# Mutating a nanobody against a DUF2442 protein

The target is a bacterial DUF2442 domain-containing protein.

Target sequence: MVVSIEKADYKGEYVINLRFSDGLERNIDFRSFLQSAKNPMTKKYLDKELFKTFTIDYGDLIWNDYEMCFPVWDLHEGRI

Starting nanobody, numbered sequentially along the chain: EVQLVESGGGLVQAGGSLRLSCAASGFTFSYGWTYWYRQAPGKQRVVVASINRAGRTDYSNSVKGRFTISRDNAKNTVYLQMNSLKPEDTAVYYCAREVYEGGINTEHWGQGTQVTVSS

Here is the predicted structure of the unmutated complex.
Amino acid sequence: MVVSIEKADYKGEYVINLRFSDGLERNIDFRSFLQSAKNPMTKKYLDKELFKTFTIDYGDLIWNDYEMCFPVWDLHEGRI
Amino acid sequence: EVQLVESGGGLVQAGGSLRLSCAASGFTFSYGWTYWYRQAPGKQRVVVASINRAGRTDYSNSVKGRFTISRDNAKNTVYLQMNSLKPEDTAVYYCAREVYEGGINTEHWGQGTQVTVSS
């Protein structure tokens, strides 16, 4: 089934609380992903002020016009 | 276990076209970017084009307007369409990808494919 992200709230550090269209809420911690990234276009989001600029676009959690984004189902399942 | 295999290189006359392919196996998800790099003889390896899972693209100034990167998610393959080729494009072309698994990003590279552009 298709799920989408309805709400995203920054919880400090690299943690975002996500609420999904099926009612699930989950805290996702992006630290490990960001700290181990080698690509400068990803590593720049270690800057917390830049990390906090996420938005929701058509049910997706995105940064800077999809420069960084994740499959919604992986977020739903906590695979990050 | 992740493998990247480049293909499509060869010898072509200036003004011609080639399409490179980068087929990936051994994983189903990539959250980061896939890159085409090139390395000309005696020079450092440089990025020429990149694409992410969402289809966002970026190009170096030297290839913008001539090269197009694209992806086919069903085939887990990234392409580089190279048009209006110049002798200066002669290089070994590599694809590279970051794979996030087990809480860590690792960088994977193909073996490279030779592109030679004759005048």

All structures and binding effects described here come from computation rather than measurement.

## E98D and G103L

Q: In the binder's CDR3, Glu98 lies against target Lys38 and Asn39 and hydrogen-bonds to their backbone, while Gly103 grazes target Ser32 and Ser36. How do E98D and G103L change binding?

A: They erode predicted binding severely, so the starting design remains the running best. The mutant has no reliable pose. Aspartate may fall short of its partners, or leucine may not fit a turn that suits glycine.

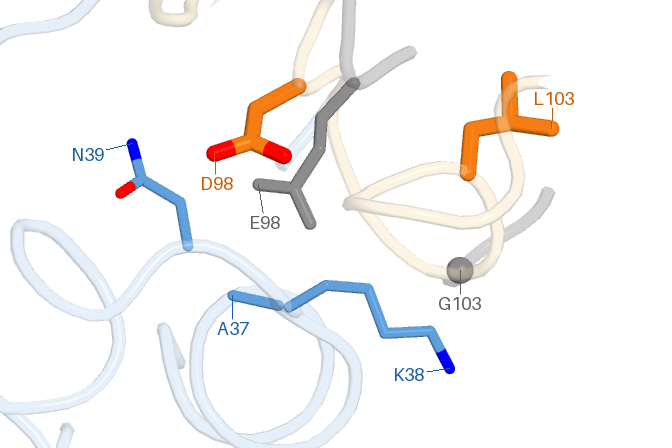
E98D and G103L overlaid on the earlier pose near target Ala37, Lys38 and Asn39, with old side chains gray, new ones orange and target residues blue. Throughout, dashed lines are the polar contacts of just the one model drawn; the discussion ignores those that don't recur across predictions.

## R56M and I104V

Q: Binder Arg56, in CDR2, hydrogen-bonds to the backbone of target Asn64 and Asp65 and touches Glu67. Binder Ile104, in CDR3, rests on target Ser36. Do R56M and I104V raise, lower or preserve binding?

A: They lower predicted binding and are dropped. Met56 still touches Glu67, but its side chain cannot donate hydrogen bonds, and the smaller Val104 hardly reaches Ser36. Either loss could explain the decline.

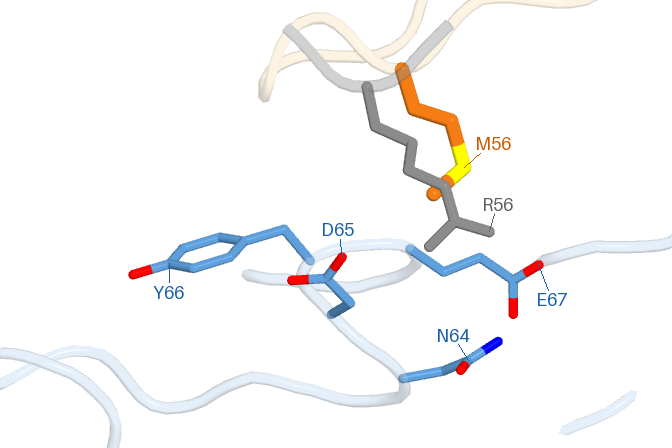
R56M beside target Asn64, Asp65, Tyr66 and Glu67.

## F29H and G103N

Q: Binder Phe29, in CDR1, only brushes target Asp74, as binder Gly103 does target Ser32 and Ser36. Should the mutant with F29H and G103N bind worse than the running best?

A: Yes, it is predicted to bind worse and is set aside. Its placement is uncertain, and such faint original contacts do not explain the loss. CDR3 may need glycine's backbone freedom.

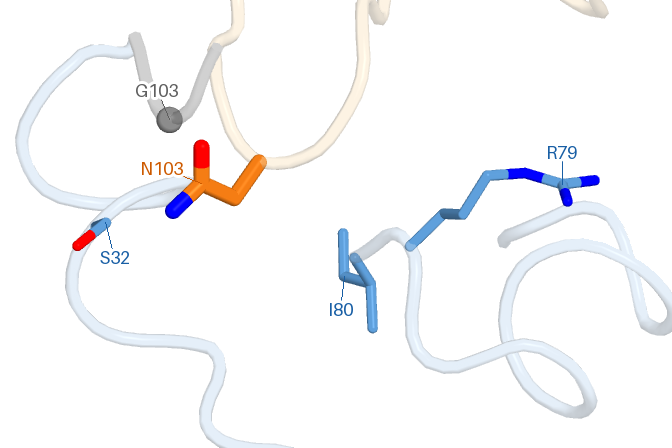
G103N with target Ser32, Arg79 and Ile80.

## W33H and Y100V

Q: Binder Trp33, in CDR1, lies against target Asn39 and Met41. Binder Tyr100, in CDR3, meets target Ser32, Phe33 and Ile80. Is it correct that W33H with Y100V outperforms the running best?

A: No, it is predicted to underperform badly, and neither mutation is kept. No dependable pose emerges. Both mutations shrink large aromatic side chains, probably giving up hydrophobic packing.

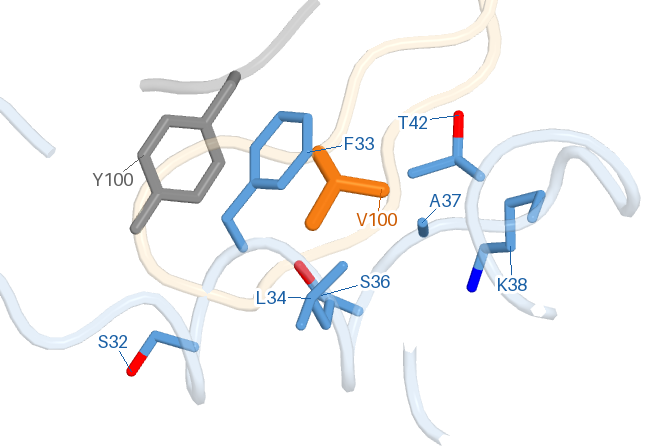
Y100V overlaid on the earlier pose near target Ser32, Phe33 and Ser36.

## W33F and N105H

Q: Binder Trp33 touches target Asn39 and Met41. Binder Asn105, in CDR3, nestles against target Phe33, Ser36 and Ala37, hydrogen-bonding to Ser36 and the Phe33 backbone. In what direction, if any, do W33F and N105H move binding?

A: Sharply downward in the prediction, so both are discarded. The new contacts are uncertain. A histidine ring may not reproduce the small amide's bonding geometry, and phenylalanine offers less surface than tryptophan.

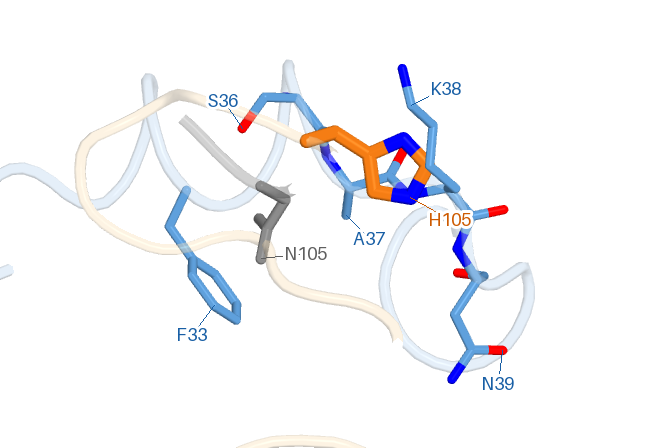
N105H overlaid on the earlier pose near target Phe33, Ser36 and Ala37.

## N52H and I104Y

Q: Binder Asn52, in CDR2, hydrogen-bonds to the backbone of target Tyr66 and Glu67, and binder Ile104 leans on target Ser36. Do N52H and I104Y damage the interface?

A: Yes, predicted binding suffers greatly, and the running best stands. The mutant cannot be placed reliably. Both replacements are bulkier, so crowding at either site is plausible.

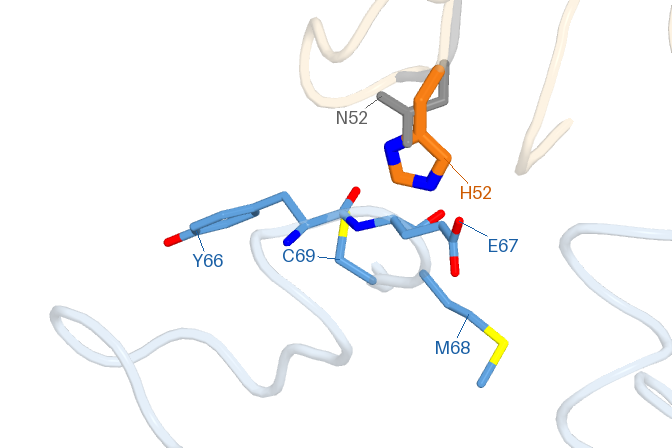
N52H overlaid on the earlier pose near target Tyr66, Glu67 and Cys69.

## Y100W and I104L

Q: Binder Tyr100 contacts target Ser32, Phe33 and Ile80, while binder Ile104 contacts target Ser36. Briefly, how do Y100W and I104L change binding?

A: They erode modelled binding heavily and are not kept. There is no trustworthy pose to inspect. Leucine roughly preserves isoleucine's size, which makes the larger tryptophan ring the likelier, though unproven, cause.

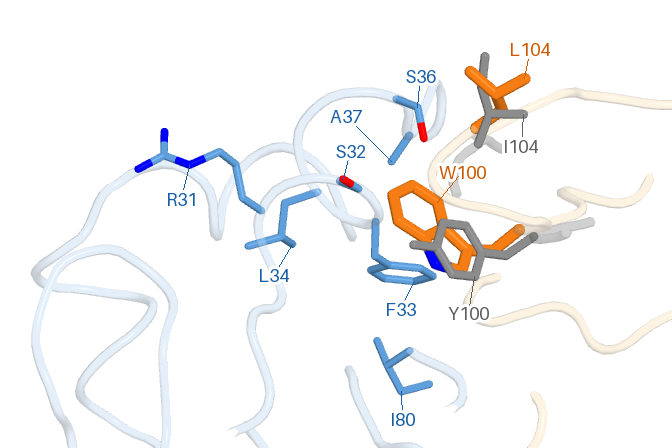
Y100W and I104L overlaid on the earlier pose near target Ser32, Phe33, Ser36 and Ile80.

## S50G and R53L

Q: In the binder's CDR2, Ser50 skims target Met41 and Arg53 rests on target Pro71. Consider S50G with R53L. Does the pair raise, lower or preserve binding?

A: It raises predicted binding, and this mutant becomes the running best. Leu53 keeps the Pro71 contact and adds target Cys69, while Gly50 makes no lasting contact. This nonpolar patch probably suits leucine better than charged arginine, although S50G may also contribute.

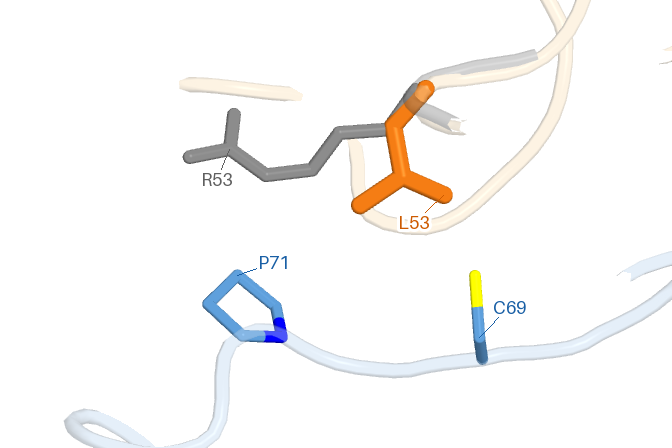
R53L beside target Cys69 and Pro71.

## G50S and Y100W

Q: Binder Gly50 has no consistent partner, and binder Tyr100 now sits against target Phe33 and Ile80. Should the mutant with G50S and Y100W bind worse than the running best?

A: Yes, it is expected to bind far worse, so Gly50 and Tyr100 stay. Its pose is unreliable. Since G50S only restores the starting residue and Y100W has now featured in two large losses, tryptophan probably fits poorly here.

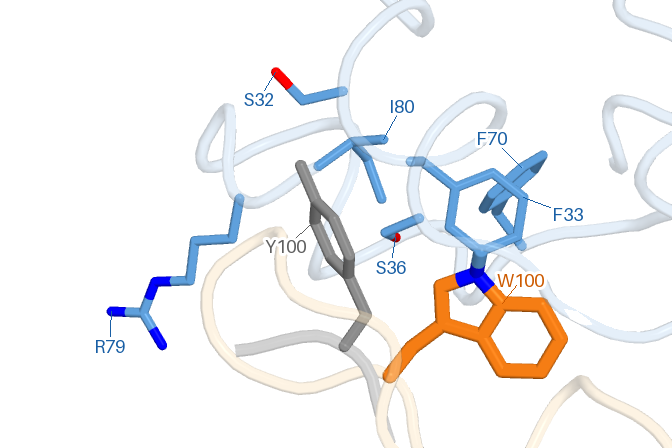
Y100W with target Ser32, Phe33, Phe70 and Ile80.

## G103Y and N105V

Q: Binder Gly103 lightly touches target Ser32 and Ser36, and binder Asn105 hydrogen-bonds to target Phe33 and Ser36. Is it fair to say that G103Y with N105V outperforms the running best?

A: No, its computed binding is far weaker, and it is dropped. No clear pose results. Valine cannot form the amide's hydrogen bonds, and tyrosine may strain the loop.

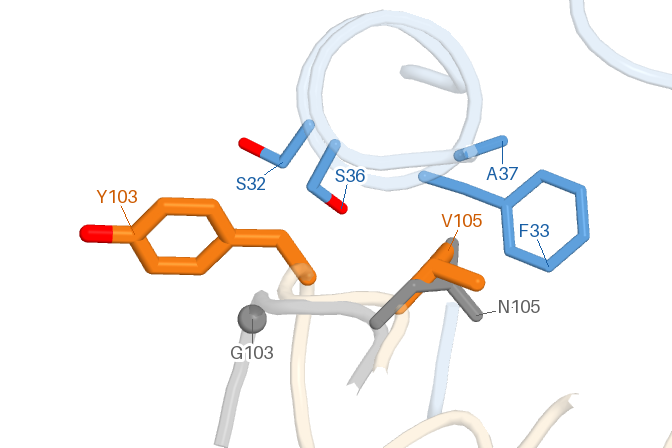
N105V and G103Y overlaid on the earlier pose near target Ser32, Phe33, Ser36 and Ala37.

## Y31L and R56S

Q: Binder Tyr31, in CDR1, sits among target Phe33, Phe70, Pro71 and Ile80 and hydrogen-bonds to Asp74. Binder Arg56 bonds to the backbone of target Asn64 and Asp65 and lies along Tyr66 and Glu67. Which way, if any, do Y31L and R56S move binding?

A: Predicted binding moves far downward, and neither is retained. The new contacts cannot be established. Leucine lacks tyrosine's ring and hydroxyl, and serine lacks arginine's reach, so both sites may weaken.

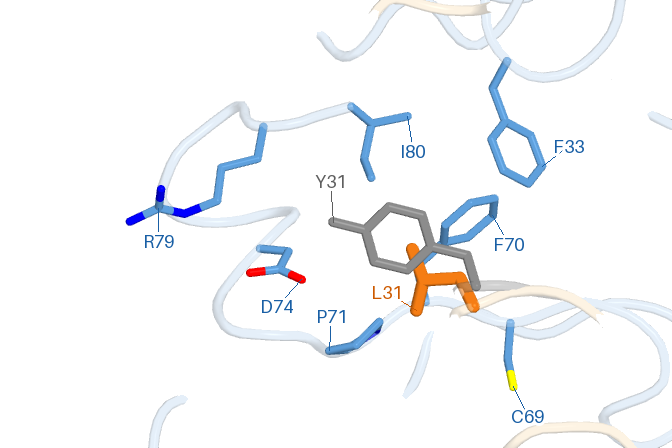
Y31L overlaid on the earlier pose near target Phe33, Phe70, Pro71, Asp74 and Ile80.

## Y31R and N105L

Q: Binder Tyr31 covers the hydrophobic patch beside target Asp74, and binder Asn105 bonds to target Phe33 and Ser36. Do Y31R and N105L harm the interface?

A: Yes, binding is expected to suffer severely, leaving the running best unchanged. The pose is uncertain. Arginine could pair with Asp74 but would probably bring charge among nonpolar residues, while leucine has no side-chain hydrogen bonds to offer.

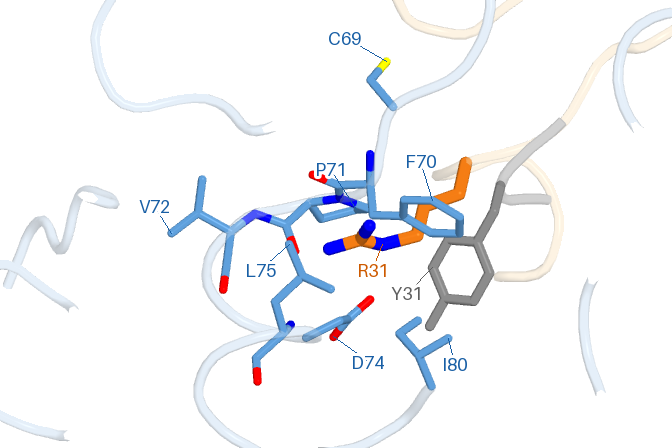
Y31R overlaid on the earlier pose near target Phe70, Pro71, Asp74 and Ile80.

## F29L and N52I

Q: Binder Phe29 now has no stable target contact, while binder Asn52 bonds to the backbone of target Tyr66 and Glu67. What do F29L and N52I do to binding?

A: They greatly erode predicted binding and are discarded. The mutant finds no convincing pose. Losing Asn52's hydrogen bonds seems the likelier cause, though Phe29 might help shape CDR1.

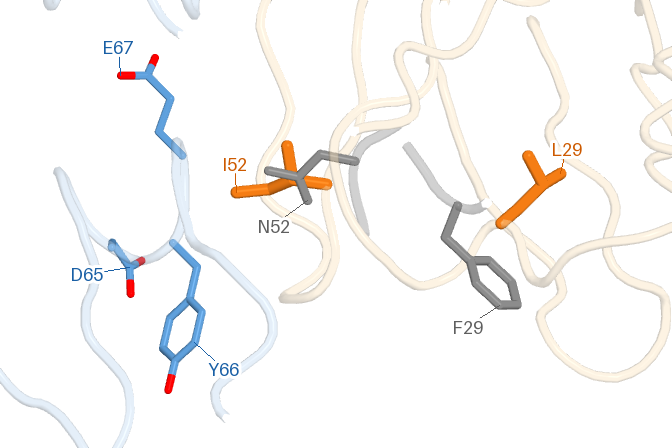
N52I and F29L with target Asp65, Tyr66 and Glu67.

## R56K and E98D

Q: Binder Arg56 bonds to the backbone of target Asn64 and Asp65. Binder Glu98 touches target Ala37 and Lys38 and bonds to the backbone of Lys38 and Asn39. Do R56K and E98D raise, lower or preserve binding?

A: They roughly preserve predicted binding, and the running best keeps Arg56 and Glu98. Lys56 trades the backbone bonds for a salt bridge with Asp65, perhaps a fair exchange. Asp98 retains its backbone bonds, though binder Tyr35 loses its hydrogen bond to target Asn39. Aspartate's apparent tolerance here suggests that G103L drove the first mutant's loss.

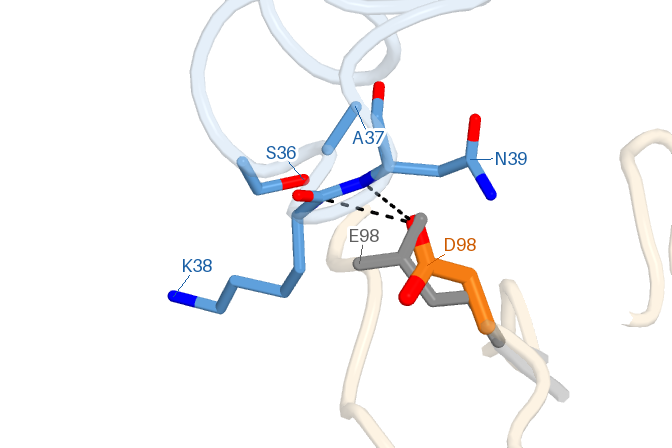
E98D beside target Ser36, Ala37, Lys38 and Asn39.

## G103Y and N105M

Q: Binder Gly103 grazes target Ser32 and Ser36, and binder Asn105 fits against target Phe33, Ser36 and Ala37. Should G103Y with N105M bind worse than the running best?

A: Yes, far worse by prediction, so neither is carried forward. Its contacts are unresolved. Methionine is flexible but cannot replace the amide as a hydrogen-bond donor, and losing Gly103 may also matter.

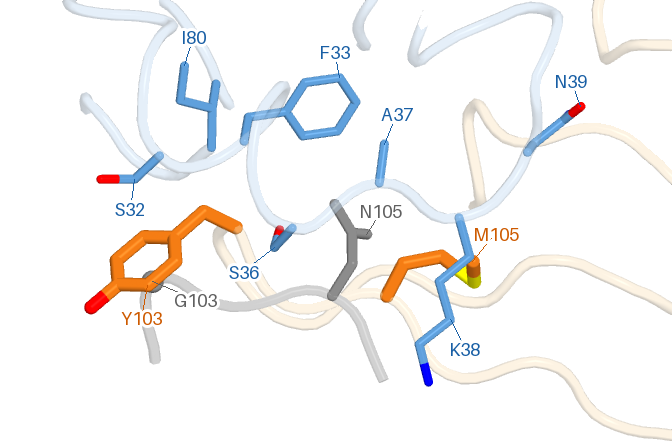
N105M and G103Y with target Ser32, Phe33, Ser36 and Ala37.

## N52L and E98S

Q: Binder Asn52 bonds to the target backbone at Tyr66 and Glu67, and binder Glu98 does so at Lys38 and Asn39. Is it correct that N52L with E98S outperforms the running best?

A: No, it is modelled to underperform by a wide margin and is dropped. No firm pose is found. Leucine's side chain cannot hydrogen-bond and serine is probably too short, so the hold on both target loops may loosen.

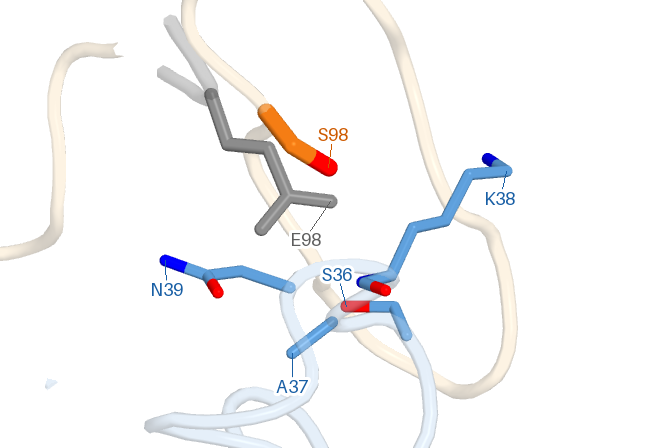
E98S overlaid on the earlier pose near target Ala37, Lys38 and Asn39.

## F29R and Y35W

Q: In the binder's CDR1, Phe29 lacks a steady partner, while Tyr35 touches and hydrogen-bonds to target Asn39. In what direction, if any, do F29R and Y35W move binding?

A: Upward in the prediction, making this the running best. Trp35 keeps a hydrogen bond to Asn39 and lies against target Met41. Arg29 rests on target Arg79 and bonds to its backbone, despite bringing like charges close. Either new contact could account for the gain.

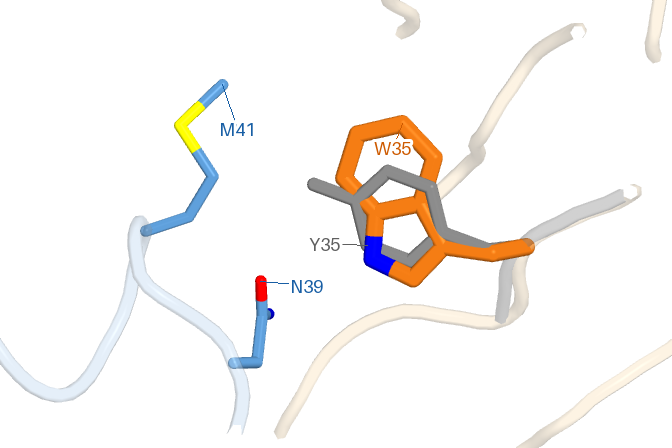
Y35W beside target Asn39 and Met41.

## What this target wants from a binder

The overall best design carries F29R, Y35W, S50G and R53L. It is predicted to bind far better than the start, with moderate confidence in the modelled interface.

Final sequence: EVQLVESGGGLVQAGGSLRLSCAASGFTRSYGWTWWYRQAPGKQRVVVAGINLAGRTDYSNSVKGRFTISRDNAKNTVYLQMNSLKPEDTAVYYCAREVYEGGINTEHWGQGTQVTVSS

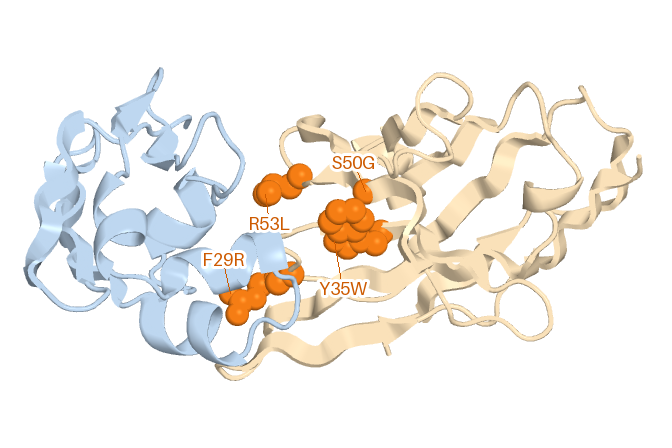
The whole final complex, with the target pale blue, the binder pale orange and side chains that differ from the start as orange spheres.

The predictions favor aromatic binder residues on the target's nonpolar surfaces: Tyr31 and Tyr100 around target Phe33 and Ile80, and Trp33 and Trp35 at target Met41. They also favor nonpolar Leu53 at target Cys69 and Pro71, together with binder Gly50, and a long Arg29 reaching target Arg79.

Elsewhere they favor polar binder side chains that bond to the target's backbone: compact amides at 52 and 105, an acid at 98, and arginine at 56, where lysine with a salt bridge also appears tolerable.

They argue against histidine or aliphatic residues at binder positions 52 and 105, replacing Tyr31 or Tyr100, shrinking Trp33, and adding a side chain at Gly103. Changes to Ile104 likewise appear only in mutants with weaker predicted binding. Because every mutation is tested with a partner, these single-position preferences remain inferences.